User: The target is the co-chaperone GroES from Oceanospirillales: MTQPKPLNNLVLVDRASNPNTSEGGIVLPSTDEPQQSYGTVLDVGDKVTAPVKTGDTVLFSRYSGTEVSFQGKLFVLMREEELLATV

The starting nanobody is: EVQLVESGGGLVQAGGSLRLSCVASGISIRYNSLAWYRQPPGNERDWVATITSSGTFYADSVKGRFTVSRDNAKNTLYLQMNSLEPEDTATYYCWDIGNLIWGQGTLVTVSS

Backbone model:
Amino acid sequence: MTQPKPLNNLVLVDRASNPNTSEGGIVLPSTDEPQQSYGTVLDVGDKVTAPVKTGDTVLFSRYSGTEVSFQGKLFVLMREEELLATV
Amino acid sequence: EVQLVESGGGLVQAGGSLRLSCVASGISIRYNSLAWYRQPPGNERDWVATITSSGTFYADSVKGRFTVSRDNAKNTLYLQMNSLEPEDTATYYCWDIGNLIWGQGTLVTVSS
Repeated sequence: MTQPKPLNNLVLVDRASNPNTSEGGIVLPSTDEPQQSYGTVLDVGDKVTAPVKTGDTVLFSRYSGTEVSFQGKLFVLMREEELLATV
Repeated sequence: EVQLVESGGGLVQAGGSLRLSCVASGISIRYNSLAWYRQPPGNERDWVATITSSGTFYADSVKGRFTVSRDNAKNTLYLQMNSLEPEDTATYYCWDIGNLIWGQGTLVTVSS
């Protein structure tokens, strides 16, 4: 098992990597710090009613949810109502 | 400019295999979250597979048959498709989640 299993109305998200990464893999300086983040839905809890599914790209507030470290990787657990949009 | 260019599509018989490539330019894909989607004729674009920092993830319909991977030296995302079925017929697109950029697509047709 490589990821936590969300319960209830929680959604598990992998926050997208910094888009400033250059072709050589060097992270470029960011020119801003937007209030939004996006990521991939990895799993949804069994009580989720929002129209999101595994694989969707979702937009959420940068500070939404709870960051979770699991087996050396970072995830975000969010309540479904913290998701702002699908992309 | 960041661009994604898919290739490797074609006509293949059911049970066959095909490997798709998505070459990125303008950025390194090394740390990006990347995905494959497909759009069957006359249907919506469906998620196929994602490669992230956490690993790889697959739609139930392709688990065990498809493998997503990347080659950082070639700045290329791959989709290895085995045991192809006619239902896999679609235009396949790569999607860079970090940059919100789609490729142009490559057509896969699986004949029965």

How does it sit on the target?

Expert: Binder residues T52 and F57 in CDR2 rest against target D14 and L42. In CDR3, I97 lies against target A16 and Y38, L100 also meets Y38, and W95 hydrogen-bonds to target T57. The backbone of Y31 in CDR1 bonds to target S17. From the framework, W47 covers target T54 and G55, and Y37 bonds to the G55 backbone.

Numbering is sequential along each chain, with no antibody scheme. All structures and binding effects here come from computation, not measurement.

User: What does T52R do in the first trial?

Expert: T52 lies against D14 on a target strand. With arginine, predicted binding is weaker, so the starting design remains the parent, the best design so far. The variant cannot be placed reliably; arginine may be too long here, despite its complementary charge.

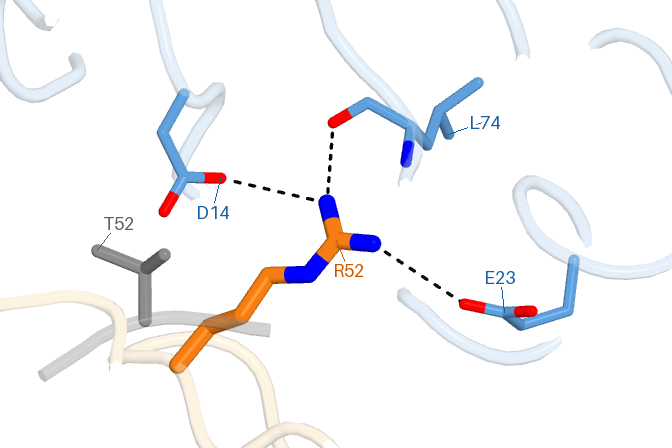
T52R near target D14, E23 and L74, with the old side chain gray, the new one orange and target residues blue. Here and below, any dashes link polar atoms that lie close in one sampled model; the text goes by what most predictions agree on, which may be fewer bonds.

User: And L100I?

Expert: L100 leans on the ring of target Y38. The variant is inferior by the score. Its position is uncertain, but branching closer to the backbone may spoil the fit against that ring.

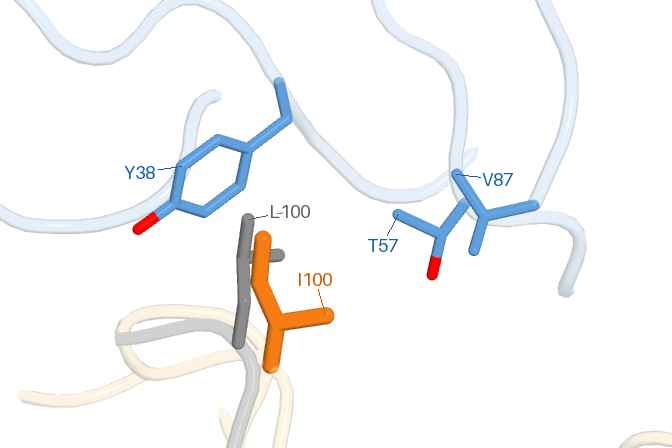
L100I with target Y38, T57 and V87.

User: What about T52N?

Expert: This again replaces the threonine beside target D14, and predicted binding weakens. No dependable structure emerges, though polarity alone seems insufficient here.

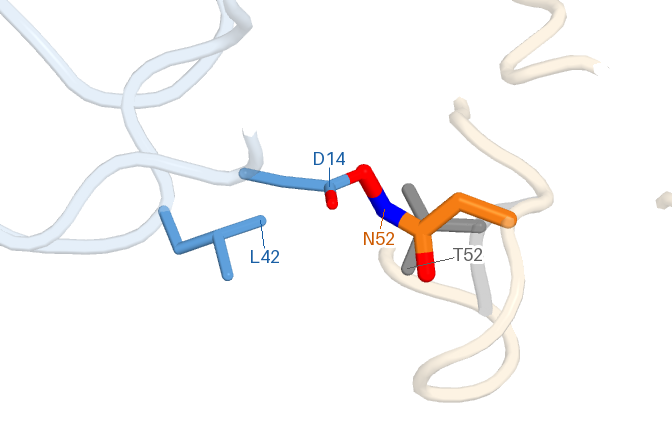
T52N with target D14 and L42.

User: Suppose S33A, I97T and L100F come together?

Expert: S33 in CDR1 grazes target A16 and S17, I97 contacts A16 and Y38, and L100 shares Y38. The combination is inferior to the parent by the score. Its contacts are unresolved, and no single mutation can be blamed.

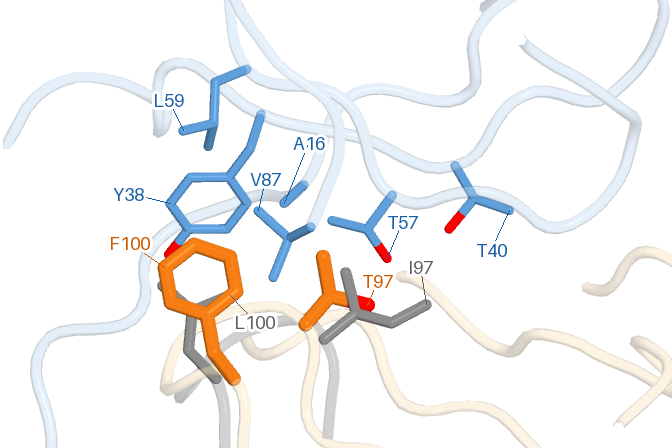
L100F and I97T with target residues including A16, Y38 and T57.

User: How does T52S fare?

Expert: It removes a methyl group from the threonine against target D14. Predicted binding is much stronger, and this becomes the parent. S52 now hydrogen-bonds to D14, while binder S54 gains bonds to D14 and the backbone of target L74. A small hydroxyl side chain probably lets CDR2 settle around the carboxylate in a way that threonine, asparagine and arginine do not.

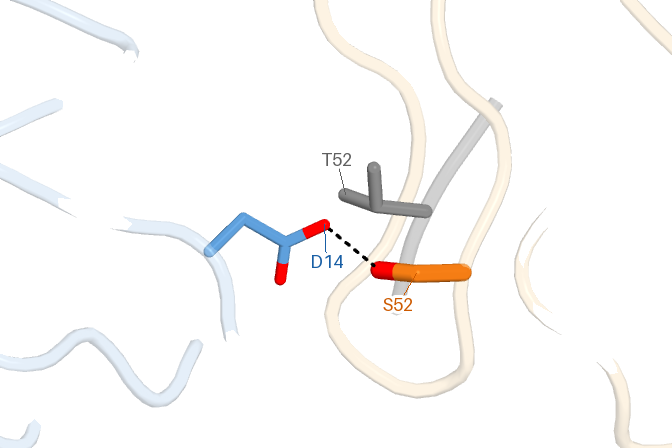
T52S with target D14.

User: What does G98V do on that parent?

Expert: G98 in CDR3 only brushes target S17, N18 and Y38. Predicted binding is essentially unchanged, so the mutation is not kept. Valine reaches target P19, but that contact brings no evident net benefit.

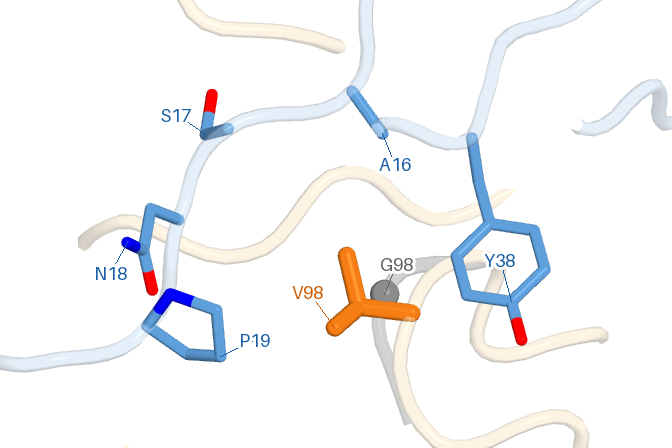
G98V with target A16 through P19 and Y38.

User: And S33N?

Expert: In this parent, S33 sits against target A16 and hydrogen-bonds to the S17 backbone. Asparagine makes predicted binding much weaker. There is no trustworthy placement, but the larger amide may not fit so near the target loop.

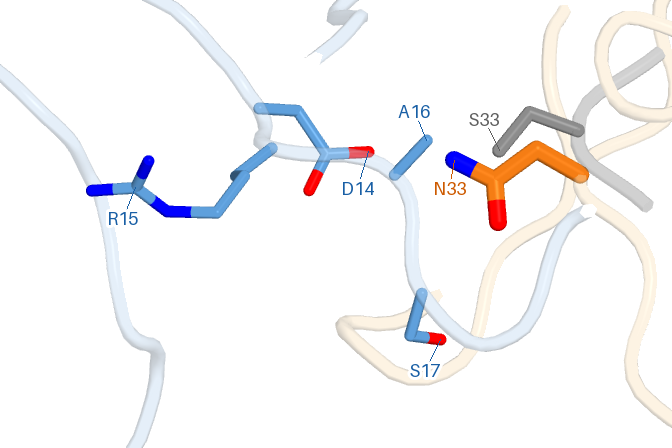
S33N with target D14 through S17.

User: What happens with Y31D, S52Q and I97S?

Expert: The Y31 backbone bonds to target S17, S52 bonds to target D14, and I97 touches target A16. By the score, this variant is far inferior. Its arrangement is unclear. Losing the small hydroxyl or the nonpolar contact could matter, as could the added charge, but the trial cannot separate them.

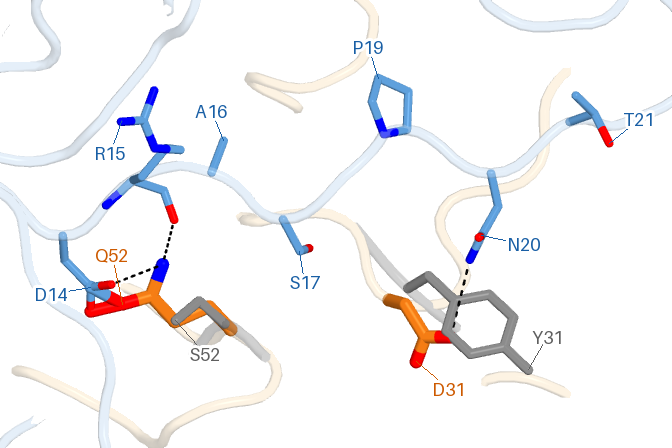
Y31D and S52Q with target residues including D14, S17 and P19.

User: What about F57L?

Expert: Binder F57 nestles among target D14, L42, K73 and F75. Predicted binding is far weaker with leucine. No reliable complex results; leucine presumably cannot span this patch as the broad aromatic ring does.

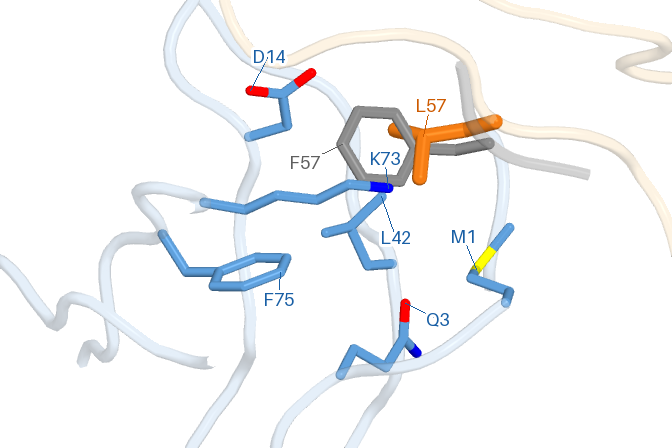
F57L with target residues including D14, L42, K73 and F75.

User: And I97N?

Expert: I97 rests on the methyl group of target A16. The mutation leaves the design far inferior by the score. Its contacts are uncertain, but a polar amide is probably a poor partner for that nonpolar spot.

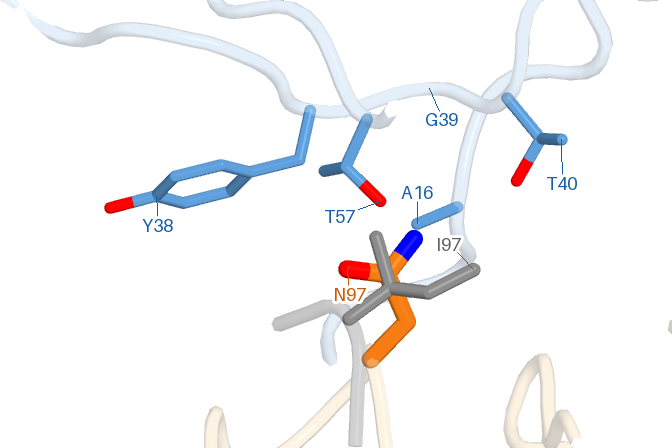
I97N with target residues including A16, Y38 and T40.

User: How does S33D compare with the parent?

Expert: It replaces the serine that meets target A16 and the S17 backbone. Much weaker binding is predicted, with no settled placement. Since neutral asparagine also loses, size may matter more than charge.

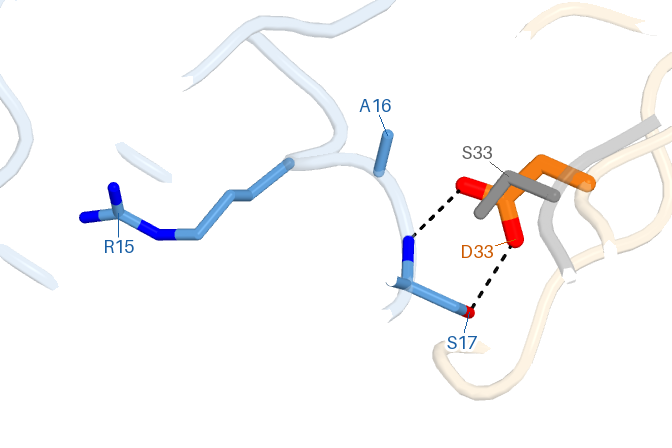
S33D with target R15, A16 and S17.

User: What does L100Y do?

Expert: L100 still contacts target Y38. Tyrosine is far inferior by the score. The new ring lies against target V87 instead. Together with L100I, this suggests that leucine's particular shape suits Y38.

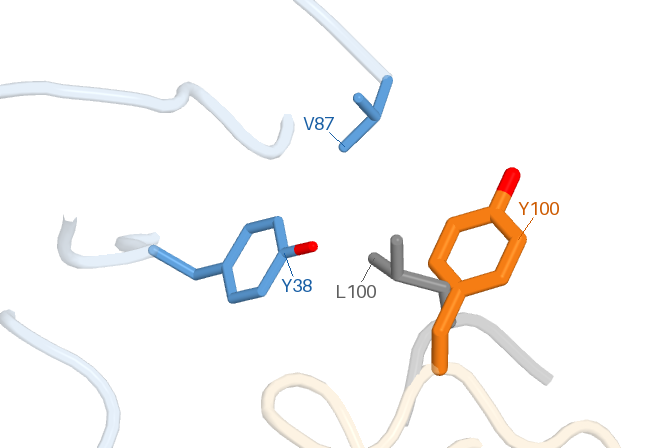
L100Y with target Y38 and V87.

User: And S28T, S54A and N99S together?

Expert: S28 in CDR1 touches target E23, S54 bonds to target D14 and the L74 backbone, and N99 in CDR3 has no lasting contact. Predicted binding is much weaker. The structure is uncertain. Alanine lacks the hydroxyl of S54, a plausible cause, though the other mutations may contribute.

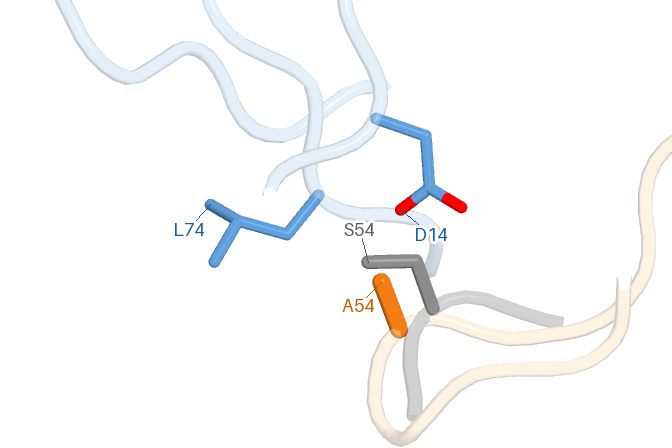
S54A with target D14 and L74.

User: What about Y31K?

Expert: Y31 bonds to target S17 through its backbone. With lysine, predicted binding is stronger, so Y31K joins T52S in the parent. The backbone bond persists, and binder T50 gains a hydrogen bond to target T40. The binder may shift subtly, but the contacts do not explain why lysine helps.

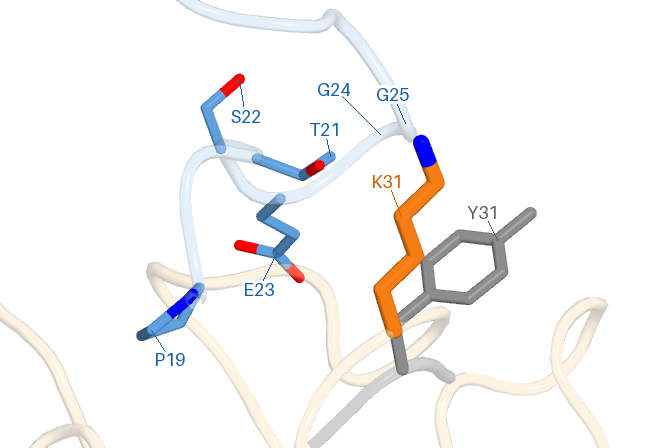
Y31K with target P19 and T21 through G25.

User: How do N32L, S53N and G98V fare?

Expert: N32 in CDR1 lies against target P19, while S53 in CDR2 skims target S17 and G98 skims target Y38. The variant is superior by the score, and all three mutations enter the parent.

L32 keeps the P19 contact, the N53 backbone bonds to S17, and V98 meets target N18. Binder S33 gains further hydrogen bonds with S17, including a backbone-to-backbone one, and W95 settles against target T57. Leucine may suit the nonpolar proline ring, and the whole target loop seems more closely held, but no mutation earns the credit alone.

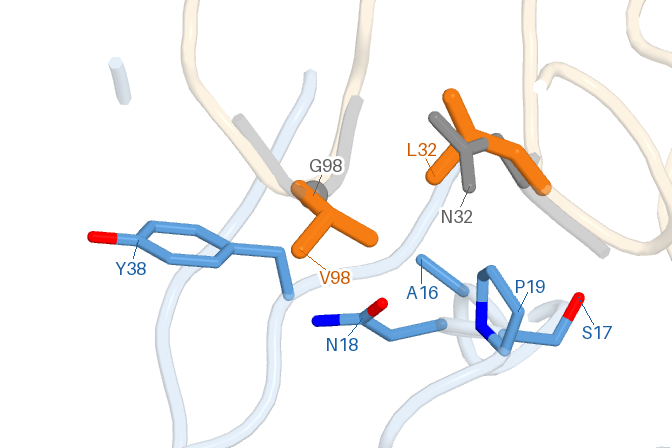
G98V and N32L with target A16 through P19 and Y38.

User: And R30L, S52W and L100Y?

Expert: R30 in CDR1 makes glancing contact with target P19, S52 bonds to target D14, and L100 leans on target Y38. Predicted binding is far weaker, and the parent stands. The variant cannot be positioned with confidence. Tryptophan probably crowds D14, and L100Y is unfavorable alone on an earlier parent, but each mutation's share is unknown.

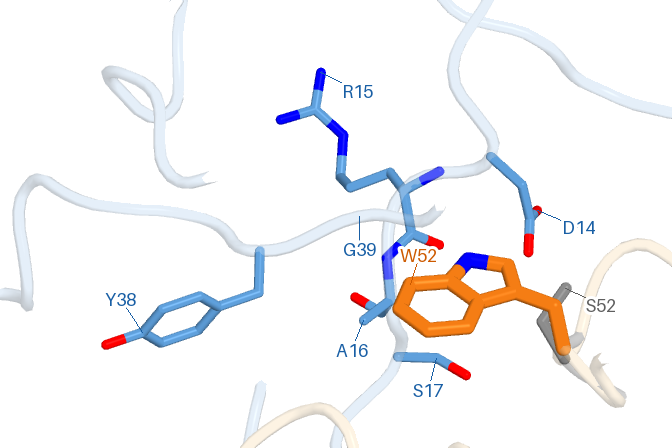
S52W, laid onto the parent's pose, with target D14 through S17, Y38 and G39.

User: Which design is best overall?

Expert: The one carrying Y31K, N32L, T52S, S53N and G98V: EVQLVESGGGLVQAGGSLRLSCVASGISIRKLSLAWYRQPPGNERDWVATISNSGTFYADSVKGRFTVSRDNAKNTLYLQMNSLEPEDTATYYCWDIVNLIWGQGTLVTVSS

Its predicted binding is much stronger than the starting design's, and its interface is modelled with confidence.

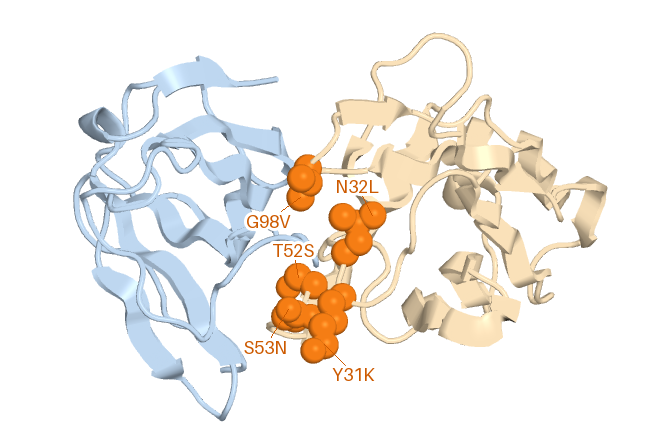
The whole final complex, with the target pale blue, the binder pale orange and side chains that differ from the start as orange spheres.

User: So what does this target want from a binder?

Expert: The predictions favor small hydroxyl side chains near target D14. Binder S52 bonds to it, with S54 reaching the target L74 backbone and T50 bonding to target T40. Beside them, an aromatic F57 covers target D14, L42, K73 and F75.

Along the target loop from A16 to P19, they favor a compact S33, a nonpolar I97, and backbone hydrogen bonds from binder positions 31, 33 and 53 to S17. Lysine is preferred to tyrosine at 31, while L32, N53 and V98 are supported only as a set. Leucine at 100 is the best tested partner for target Y38. Binder Y37, W47 and W95 hold the surface around target G55 and T57, though no trial varies them.

The predictions argue against larger side chains at binder positions 33 and 52, a polar residue at 97, losing the ring at 57, and reshaping the leucine at 100.